Our target is a glutathione S-transferase from Pseudomonadota, a member of an enzyme family known for attaching glutathione to reactive compounds. The site we're looking at spans several helices and loops, where arginines and lysines sit among hydrophobic patches.

Here is the target sequence: MRPILYSFRRCPYAMRARLAIASAGLEVELREIVLRDKPRAMLEASPKGTVPVLITETGVIEESRDIMDWALTQNDPEGLRQMPDAGEDWITQIEGPFKTALDRYKYETRYQNVEPTAERDKAAQILLQAEPRLRTNPWLFGDTPTLADLATITFVRQYAMVDHTWFAAQDWVGVNGWLDRFLASDRFAQIMQKYPKWEPAAEPLIFSEKVG

And here is our starting binder, a nanobody of 125 residues: EVQLLESGGGEVQPGGSLRLSCAASGFTDNNYQESWYRQAPGKQREWVSTIYPDGYTGYAESVKGRFTISRDNAKNTLYLQMSSLRAEDTAVYYCAKTEYDDDDGSEVSGGTFYWGQGTLVTVKP

Predicted complex (target, then binder):
Amino acid sequence: MRPILYSFRRCPYAMRARLAIASAGLEVELREIVLRDKPRAMLEASPKGTVPVLITETGVIEESRDIMDWALTQNDPEGLRQMPDAGEDWITQIEGPFKTALDRYKYETRYQNVEPTAERDKAAQILLQAEPRLRTNPWLFGDTPTLADLATITFVRQYAMVDHTWFAAQDWVGVNGWLDRFLASDRFAQIMQKYPKWEPAAEPLIFSEKVG
Amino acid sequence: EVQLLESGGGEVQPGGSLRLSCAASGFTDNNYQESWYRQAPGKQREWVSTIYPDGYTGYAESVKGRFTISRDNAKNTLYLQMSSLRAEDTAVYYCAKTEYDDDDGSEVSGGTFYWGQGTLVTVKP
Repeated sequence: MRPILYSFRRCPYAMRARLAIASAGLEVELREIVLRDKPRAMLEASPKGTVPVLITETGVIEESRDIMDWALTQNDPEGLRQMPDAGEDWITQIEGPFKTALDRYKYETRYQNVEPTAERDKAAQILLQAEPRLRTNPWLFGDTPTLADLATITFVRQYAMVDHTWFAAQDWVGVNGWLDRFLASDRFAQIMQKYPKWEPAAEPLIFSEKVG
Repeated sequence: EVQLLESGGGEVQPGGSLRLSCAASGFTDNNYQESWYRQAPGKQREWVSTIYPDGYTGYAESVKGRFTISRDNAKNTLYLQMSSLRAEDTAVYYCAKTEYDDDDGSEVSGGTFYWGQGTLVTVKP
């Protein structure tokens, strides 16, 4: 049985799951959802109702990082999992304190007593830790990306888009180059294709062609 | 101005019951996903239950069969009826309401979360 991925195109969590599936060259049935009208089939499989959700023969995977690991443990032709321990430290920083600050910066109306520019600056301090590496390498740990890049760059894109004029004006040559390189890549274009909202009777849409 | 105000927390003996309420104001329609989350001391915030716009309900495995989520649209109030309470249920409980804009210009996220300030539930050991 082919795995089923419930996905929302613009969700950074769903994006990183699609990046890993594409890199692994795996095939899944992709079901593009509308967040305000989540399919009953998705909710029956994963009552938490978050995206992405991967349904496999052996169970349901509800965390995007676990979906990435599921894909790359089966096949990792680009060696994304070969990275120093600093790669996991980076992922932890982006998933935790960076994402917390980002949410408060982007969605200030969701929070009480938040100063958005203070939160922007907290996120910036974390992101700037990568600047020295990215001034001398095209990716965090060398000439090709690792999981450290692909598990985090979708959140950095989200951050940059809150106020792109401000972000572009920062003297972050390394970070800007890194993000621009990703956004111009074939792998980004592949995962950002537009798909119609899934309907139960629709023909299966197959996602996952290897990206070089 | 949108607001979510939780109430109904308190101390209870094991096996007891509490009903939490979350009064919502400033929201203009009923097409929202509404949820309860909780955060125990020293732990990450965890999902408890959600009621969806079509009335479907979902529960975390740890509370299934003991907790019931419901809403009263006339009062703009979300409820969590908790029964058979255990020490492990001790936490600050938060309500959340998700507003979706599938046609927003942001292109990077779906949904908007609004959070309440939380209400403390203590189940005595």

Both chains are numbered sequentially, without an antibody numbering scheme. The structures are computed, and every verdict on binding is a prediction from a modeled interface rather than a measurement.

At the start, the binder's CDR2 lies along the target from R40 to G49, helped by framework residue W47, while Q33 in CDR1 hydrogen-bonds to target K38. CDR3 reaches target R10, L35, R36, K38, R110 and Q158. We compare each mutant with the parent sequence, meaning the best design so far.

## Mutant 1: V108S

The V108S mutant should, by prediction, bind about as well as the parent sequence. In CDR3, the valine rests against target Q158, whereas the smaller, polar serine only grazes target R10 and K106. So the valine's contact seems to contribute little in this setting. With nothing gained, we keep V108.

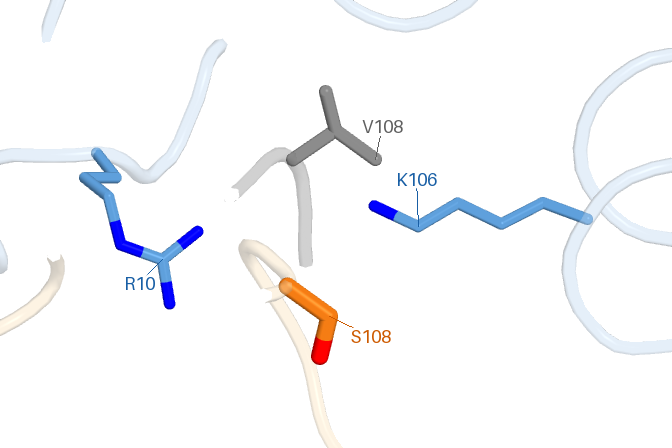
V108S, with the old binder laid onto the new pose, shows the old side chain in gray, the new one in orange, and target R10 and K106 in blue. The close-ups each come from a single predicted structure, whose polar contacts are dashed; only those that persist from model to model count as bonds in the text.

## Mutant 2: D102E

D102E may make the binder less potent, according to the model. This CDR3 aspartate lies against target R36 and forms a salt bridge with it. It also hydrogen-bonds to the backbone of target L35 and, through its own backbone, to target R10. The glutamate mutant can't be placed reliably. Since the charge is unchanged, we can infer that length matters, and D102 stays.

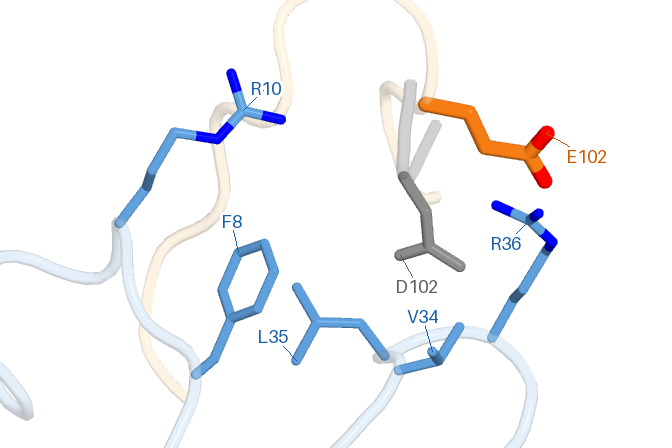
D102E is shown with target F8, R10, V34, L35 and R36.

## Mutant 3: Y100S

In this model, Y100S appears to leave the binder far worse at binding. The tyrosine, also in CDR3, presses against target L35 and K38 and hydrogen-bonds to that lysine. With serine, the model settles on no trustworthy arrangement. Serine still has a hydroxyl, but it probably lacks the reach and surface of the ring.

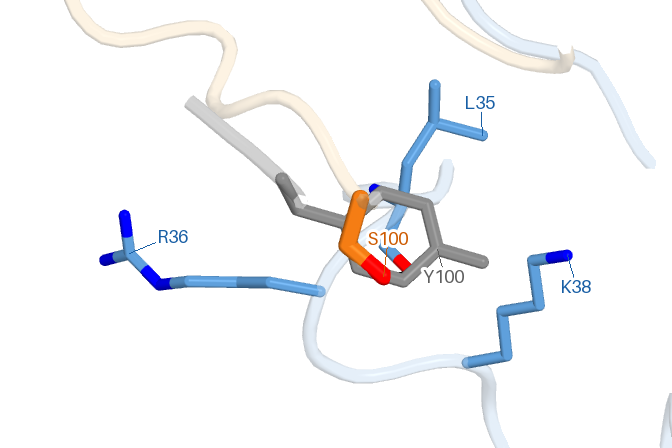
Here is Y100S beside target L35, R36 and K38.

## Mutant 4: Y100M

For Y100M, the prediction is a large setback. We again give up the tyrosine's contacts with target L35 and K38, and the mutant's placement is too uncertain to describe new ones. Methionine is sizable and hydrophobic, which suggests that a flexible, greasy chain is no substitute for a flat ring. We keep Y100.

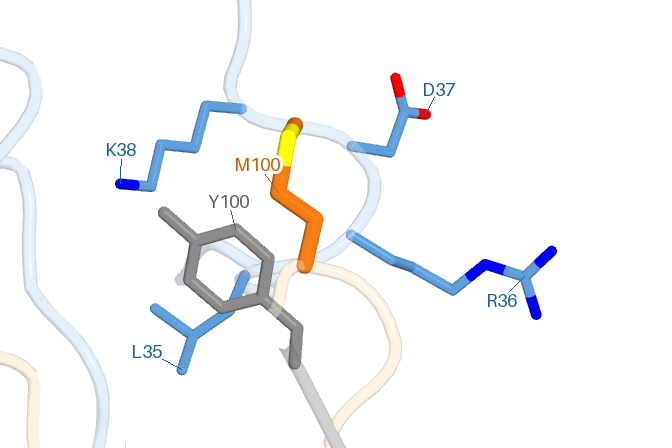
Y100M appears with target L35, R36, D37 and K38.

## Mutant 5: G111E

G111E is worth a look, because it improves predicted binding. The CDR3 glycine hardly reaches target L35. Glutamate lies against that leucine and forms a salt bridge with target K38, so its carbon chain and its charge both seem to find a use. Elsewhere, binder E107 gains contact with target M161. This mutant becomes the parent sequence.

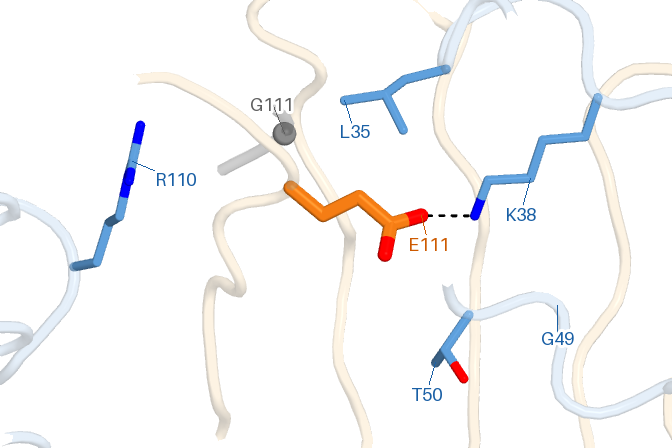
G111E is drawn among target L35, K38, G49, T50 and R110.

## Mutant 6: G110S+T112I

The G110S+T112I mutant is expected to bind about as tightly as the parent sequence. In CDR3, G110 only brushes target F8 and L35, while serine hydrogen-bonds to target Y107. Isoleucine keeps the threonine's packing against target Y107 and adds target R110. Binder D101 also gains a salt bridge to target K106. These added contacts don't explain the flat result, and we carry neither change forward.

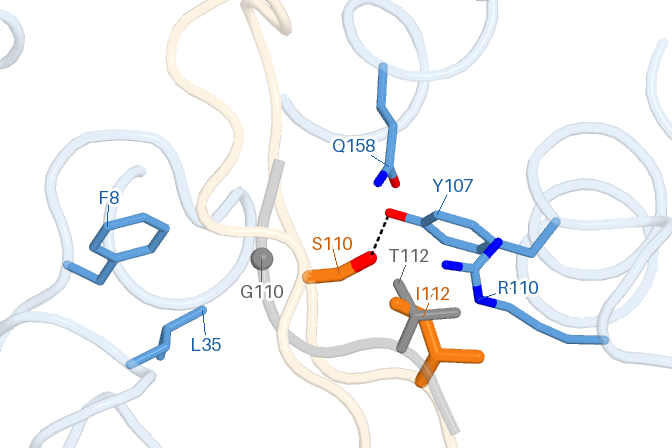
G110S+T112I is shown with target F8, L35, Y107, R110 and Q158.

## Mutant 7: Y52E

Y52E is predicted to render the binder far less potent. This CDR2 tyrosine leans on target L43 and hydrogen-bonds to the target backbone at P47, K48 and G49. No dependable pose emerges for glutamate. A plausible reading is that a charged group suits this leucine and stretch of backbone poorly, however basic the wider site is.

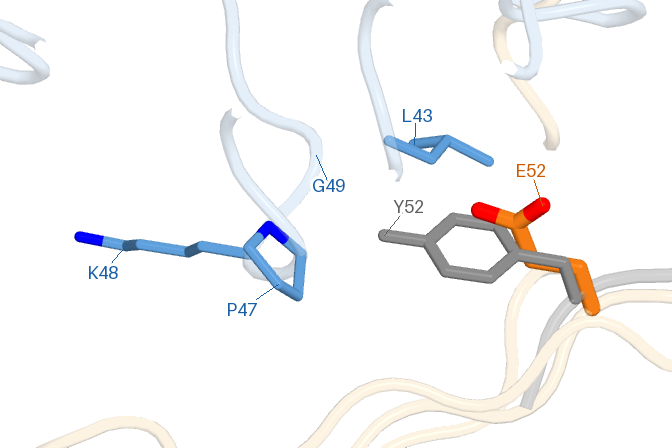
The Y52E mutant is laid onto the earlier design's pose, beside target L43, P47, K48 and G49.

## Mutant 8: Y52N

In this model, Y52N appears to leave the binder worse off. Asparagine still touches target L43, but the tyrosine's hydrogen bonds to the target backbone are gone. Binder Y114 picks up a hydrogen bond to target R110, apparently without making up the loss. Asparagine is probably too short to span both leucine and loop, so Y52 stays.

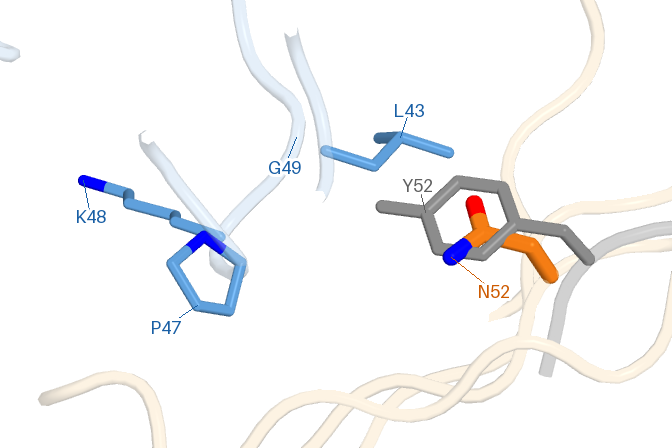
Here is Y52N with target L43, P47, K48 and G49.

## Mutant 9: Y56Q

The computed verdict on Y56Q is a setback. In CDR2, the tyrosine lies across target R40, L43 and E44, all on a helix. Glutamine keeps the L43 contact and hydrogen-bonds to R40, but loses the broader packing. That suggests ring coverage is worth more here than the new hydrogen bond, and we leave the parent sequence alone.

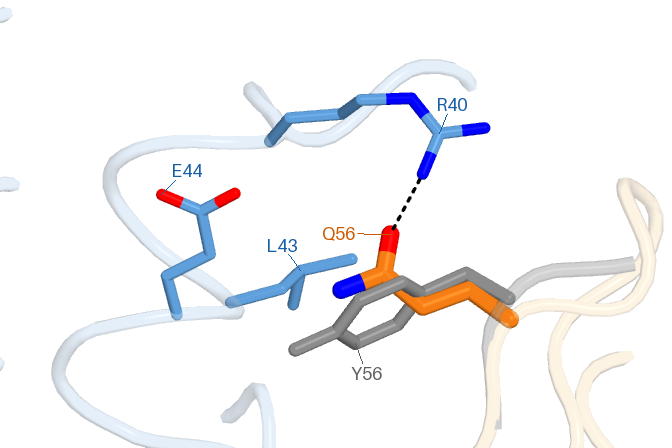
Y56Q appears beside target R40, L43 and E44.

## Mutant 10: Y100W

Y100W is worth a look, because it hardly moves predicted binding. In the current parent sequence, the tyrosine sits against target L35, R36 and K38. Tryptophan retains the packing with L35 and R36. Set beside serine and methionine, this points to an aromatic ring as the useful feature. The larger ring offers no clear advantage, so tyrosine remains.

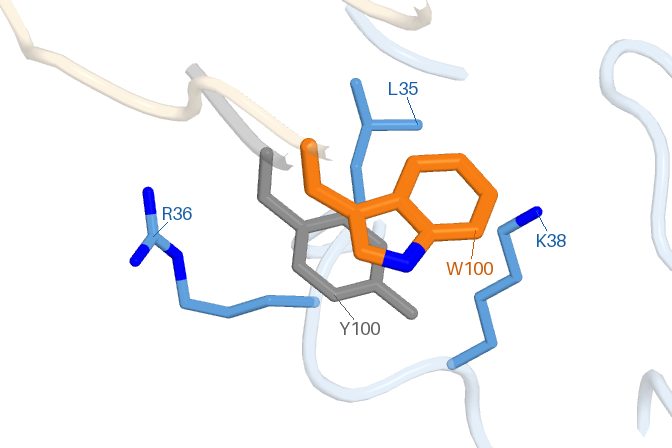
Y100W is drawn with target L35, R36 and K38.

## Mutant 11: S109G

The S109G mutant should, in the model, bind more tightly than the parent sequence. The CDR3 serine only skims target F8, R10, C11 and K106. Glycine makes a hydrogen bond from its own backbone to that of target R10, perhaps because losing the side chain lets the loop settle closer.

The effects spread. Binder D101 gains a salt bridge to target K106, along with packing and a hydrogen bond to target Y107. Meanwhile, binder Y56 loses contact with target E44, and binder D102 loses its hydrogen bonds to the target backbone at L35 and R36. We carry G109 forward alongside E111.

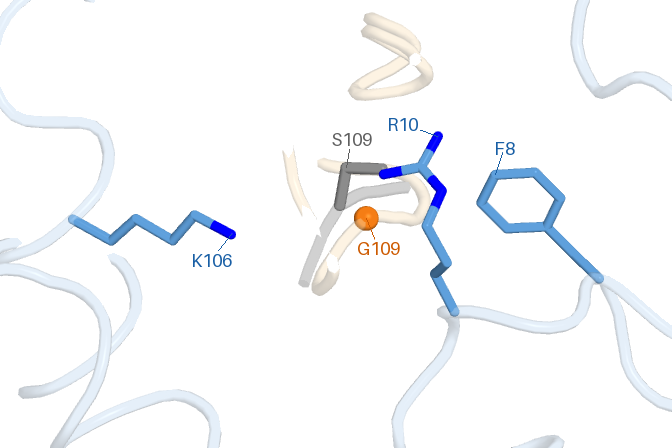
S109G is shown with target F8, R10 and K106.

## Mutant 12: D101E

D101E may leave the binder about equally potent, by prediction. Glutamate preserves this CDR3 residue's salt bridge to target K106 and hydrogen bond to target Y107, though it no longer packs against that ring. Binder D102 gains contact with target F8. The extra length seems tolerable here, unlike at binder position 102, but we stay with D101.

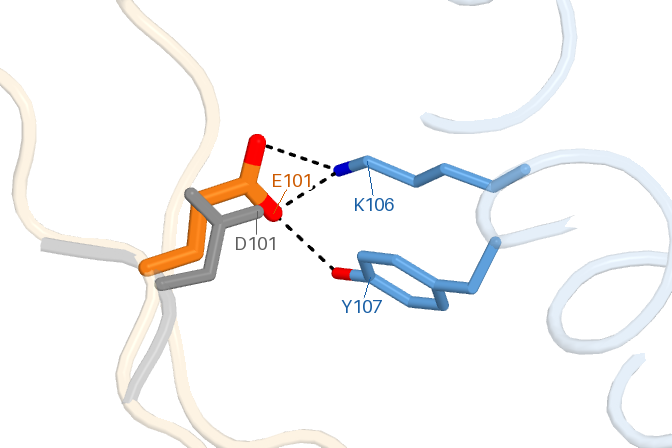
Here is D101E beside target K106 and Y107.

## Mutant 13: Y100D

In this model, Y100D appears to weaken binding. Like the tyrosine, aspartate contacts target L35 and R36, and it even adds a hydrogen bond to the R36 backbone. The contacts alone don't account for the loss, although it fits the apparent preference for a broad aromatic surface at this position. Y100 stays.

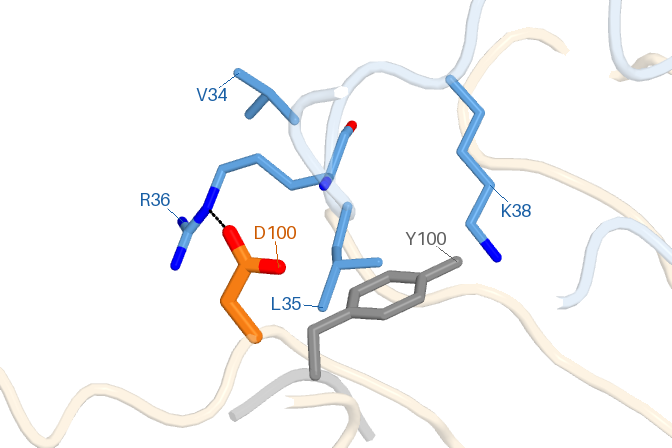
Y100D appears with target V34, L35, R36 and K38.

## Mutant 14: D104W

D104W comes out as a predicted setback. Both residues at this CDR3 position make only glancing contact with target R10, so we look along the loop. Binder D102 gains packing against target V34 and hydrogen bonds to the target backbone at L35 and R36, but binder D101 loses its hold on target K106 and Y107. Added bulk or lost charge may shift the loop unfavorably, and we keep D104.

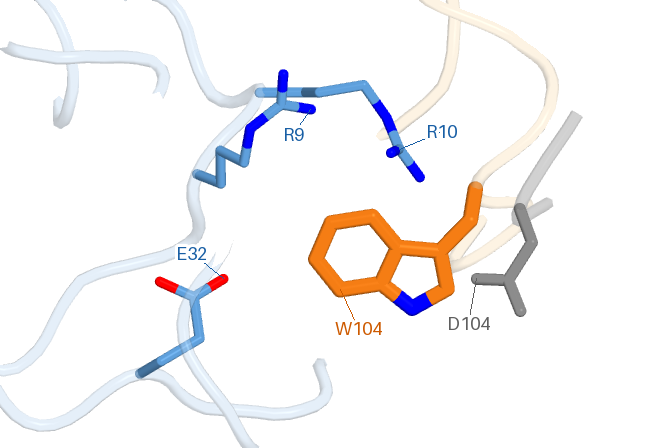
D104W is drawn beside target R9, R10 and E32.

## Mutant 15: E34M+Y56F

E34M+Y56F is worth a look, because it improves modeled binding. Binder position 34, in CDR1, has no lasting target contact before or after. At binder position 56, the ring's packing moves from target R40 and L43 to L43 and P47, a nonpolar patch that plausibly suits phenylalanine.

There are losses too: binder E1's contact with target Q112, binder E99's salt bridge to target R110, and the hydrogen bond from binder V108's backbone to target R10. The contacts don't fully explain the gain, and neither change is tested alone, so we can't assign the credit. Both enter the parent sequence.

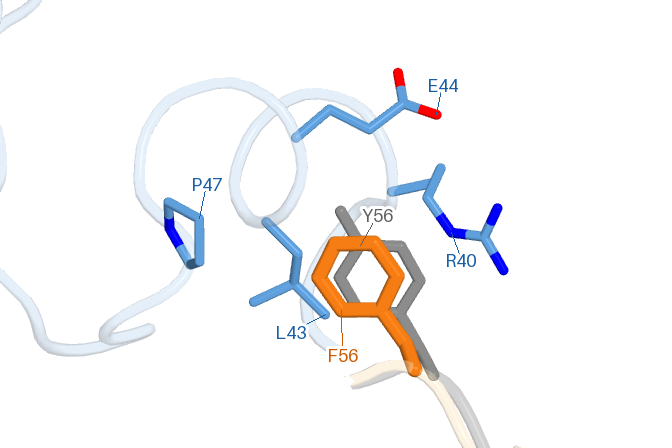
Y56F is shown with target R40, L43, E44 and P47.

## Mutant 16: G109D

The G109D mutant is expected to bind far less tightly than the parent sequence. Aspartate rests against target R10, but the glycine's backbone hydrogen bond disappears. Binder D101 also lets go of target K106 and Y107, although binder E107 gains a salt bridge to target R157. As with serine, a side chain here seems to get in the way of the loop's fit. We keep glycine.

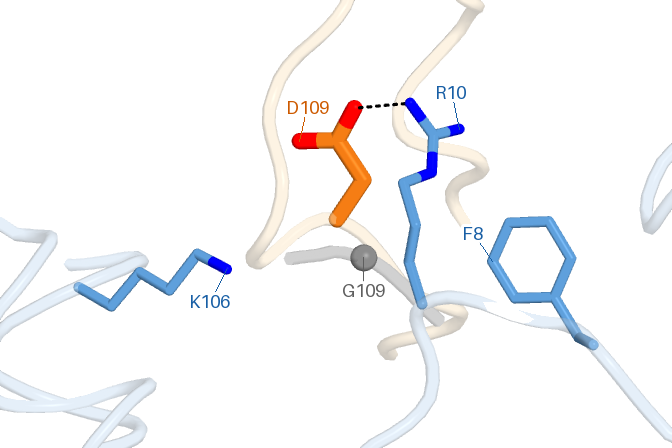
Here is G109D with target F8, R10 and K106.

## What the predictions favor

The best design of the series is mutant 15, which carries E34M+Y56F+S109G+G111E. It is predicted to bind far better than the start, and its interface is modeled with confidence.

Here is its sequence: EVQLLESGGGEVQPGGSLRLSCAASGFTDNNYQMSWYRQAPGKQREWVSTIYPDGFTGYAESVKGRFTISRDNAKNTLYLQMSSLRAEDTAVYYCAKTEYDDDDGSEVGGETFYWGQGTLVTVKP

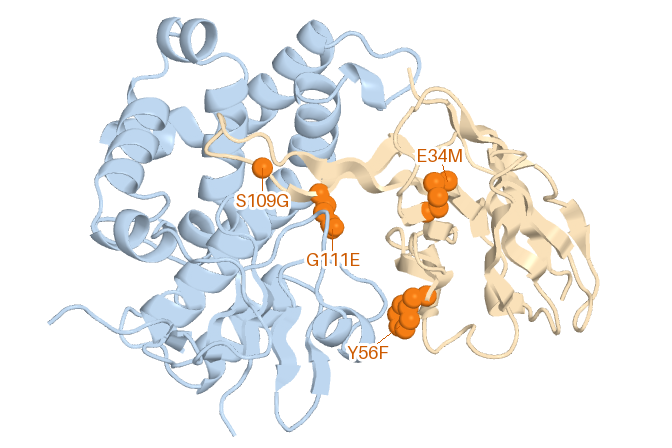
The whole final complex shows the target in pale blue, the binder in pale orange, and the side chains that differ from the start as orange spheres.

So what does this target want? The predictions favor aromatic rings on its hydrophobic patches. On the binder, that means tyrosine at 52 to reach both target L43 and the nearby loop backbone, a ring at 56, and tyrosine or tryptophan at 100 against target L35 and R36. Phenylalanine at 56 is supported only together with M34.

They also favor well-placed acids: binder D54, D101, D102, E107 and E111 pair with target R40, K106, R36, R9 and K38, respectively. Binder position 101 accepts either acid, while 102 prefers aspartate, and 109 does best as glycine, with its backbone against target R10.

The changes to avoid, on these predictions, are removing the binder's rings at 52, 56 or 100, putting tryptophan at 104, and adding an acid at 52, 100 or 109. Even on so basic a site, negative charge seems to help only where the side chain fits.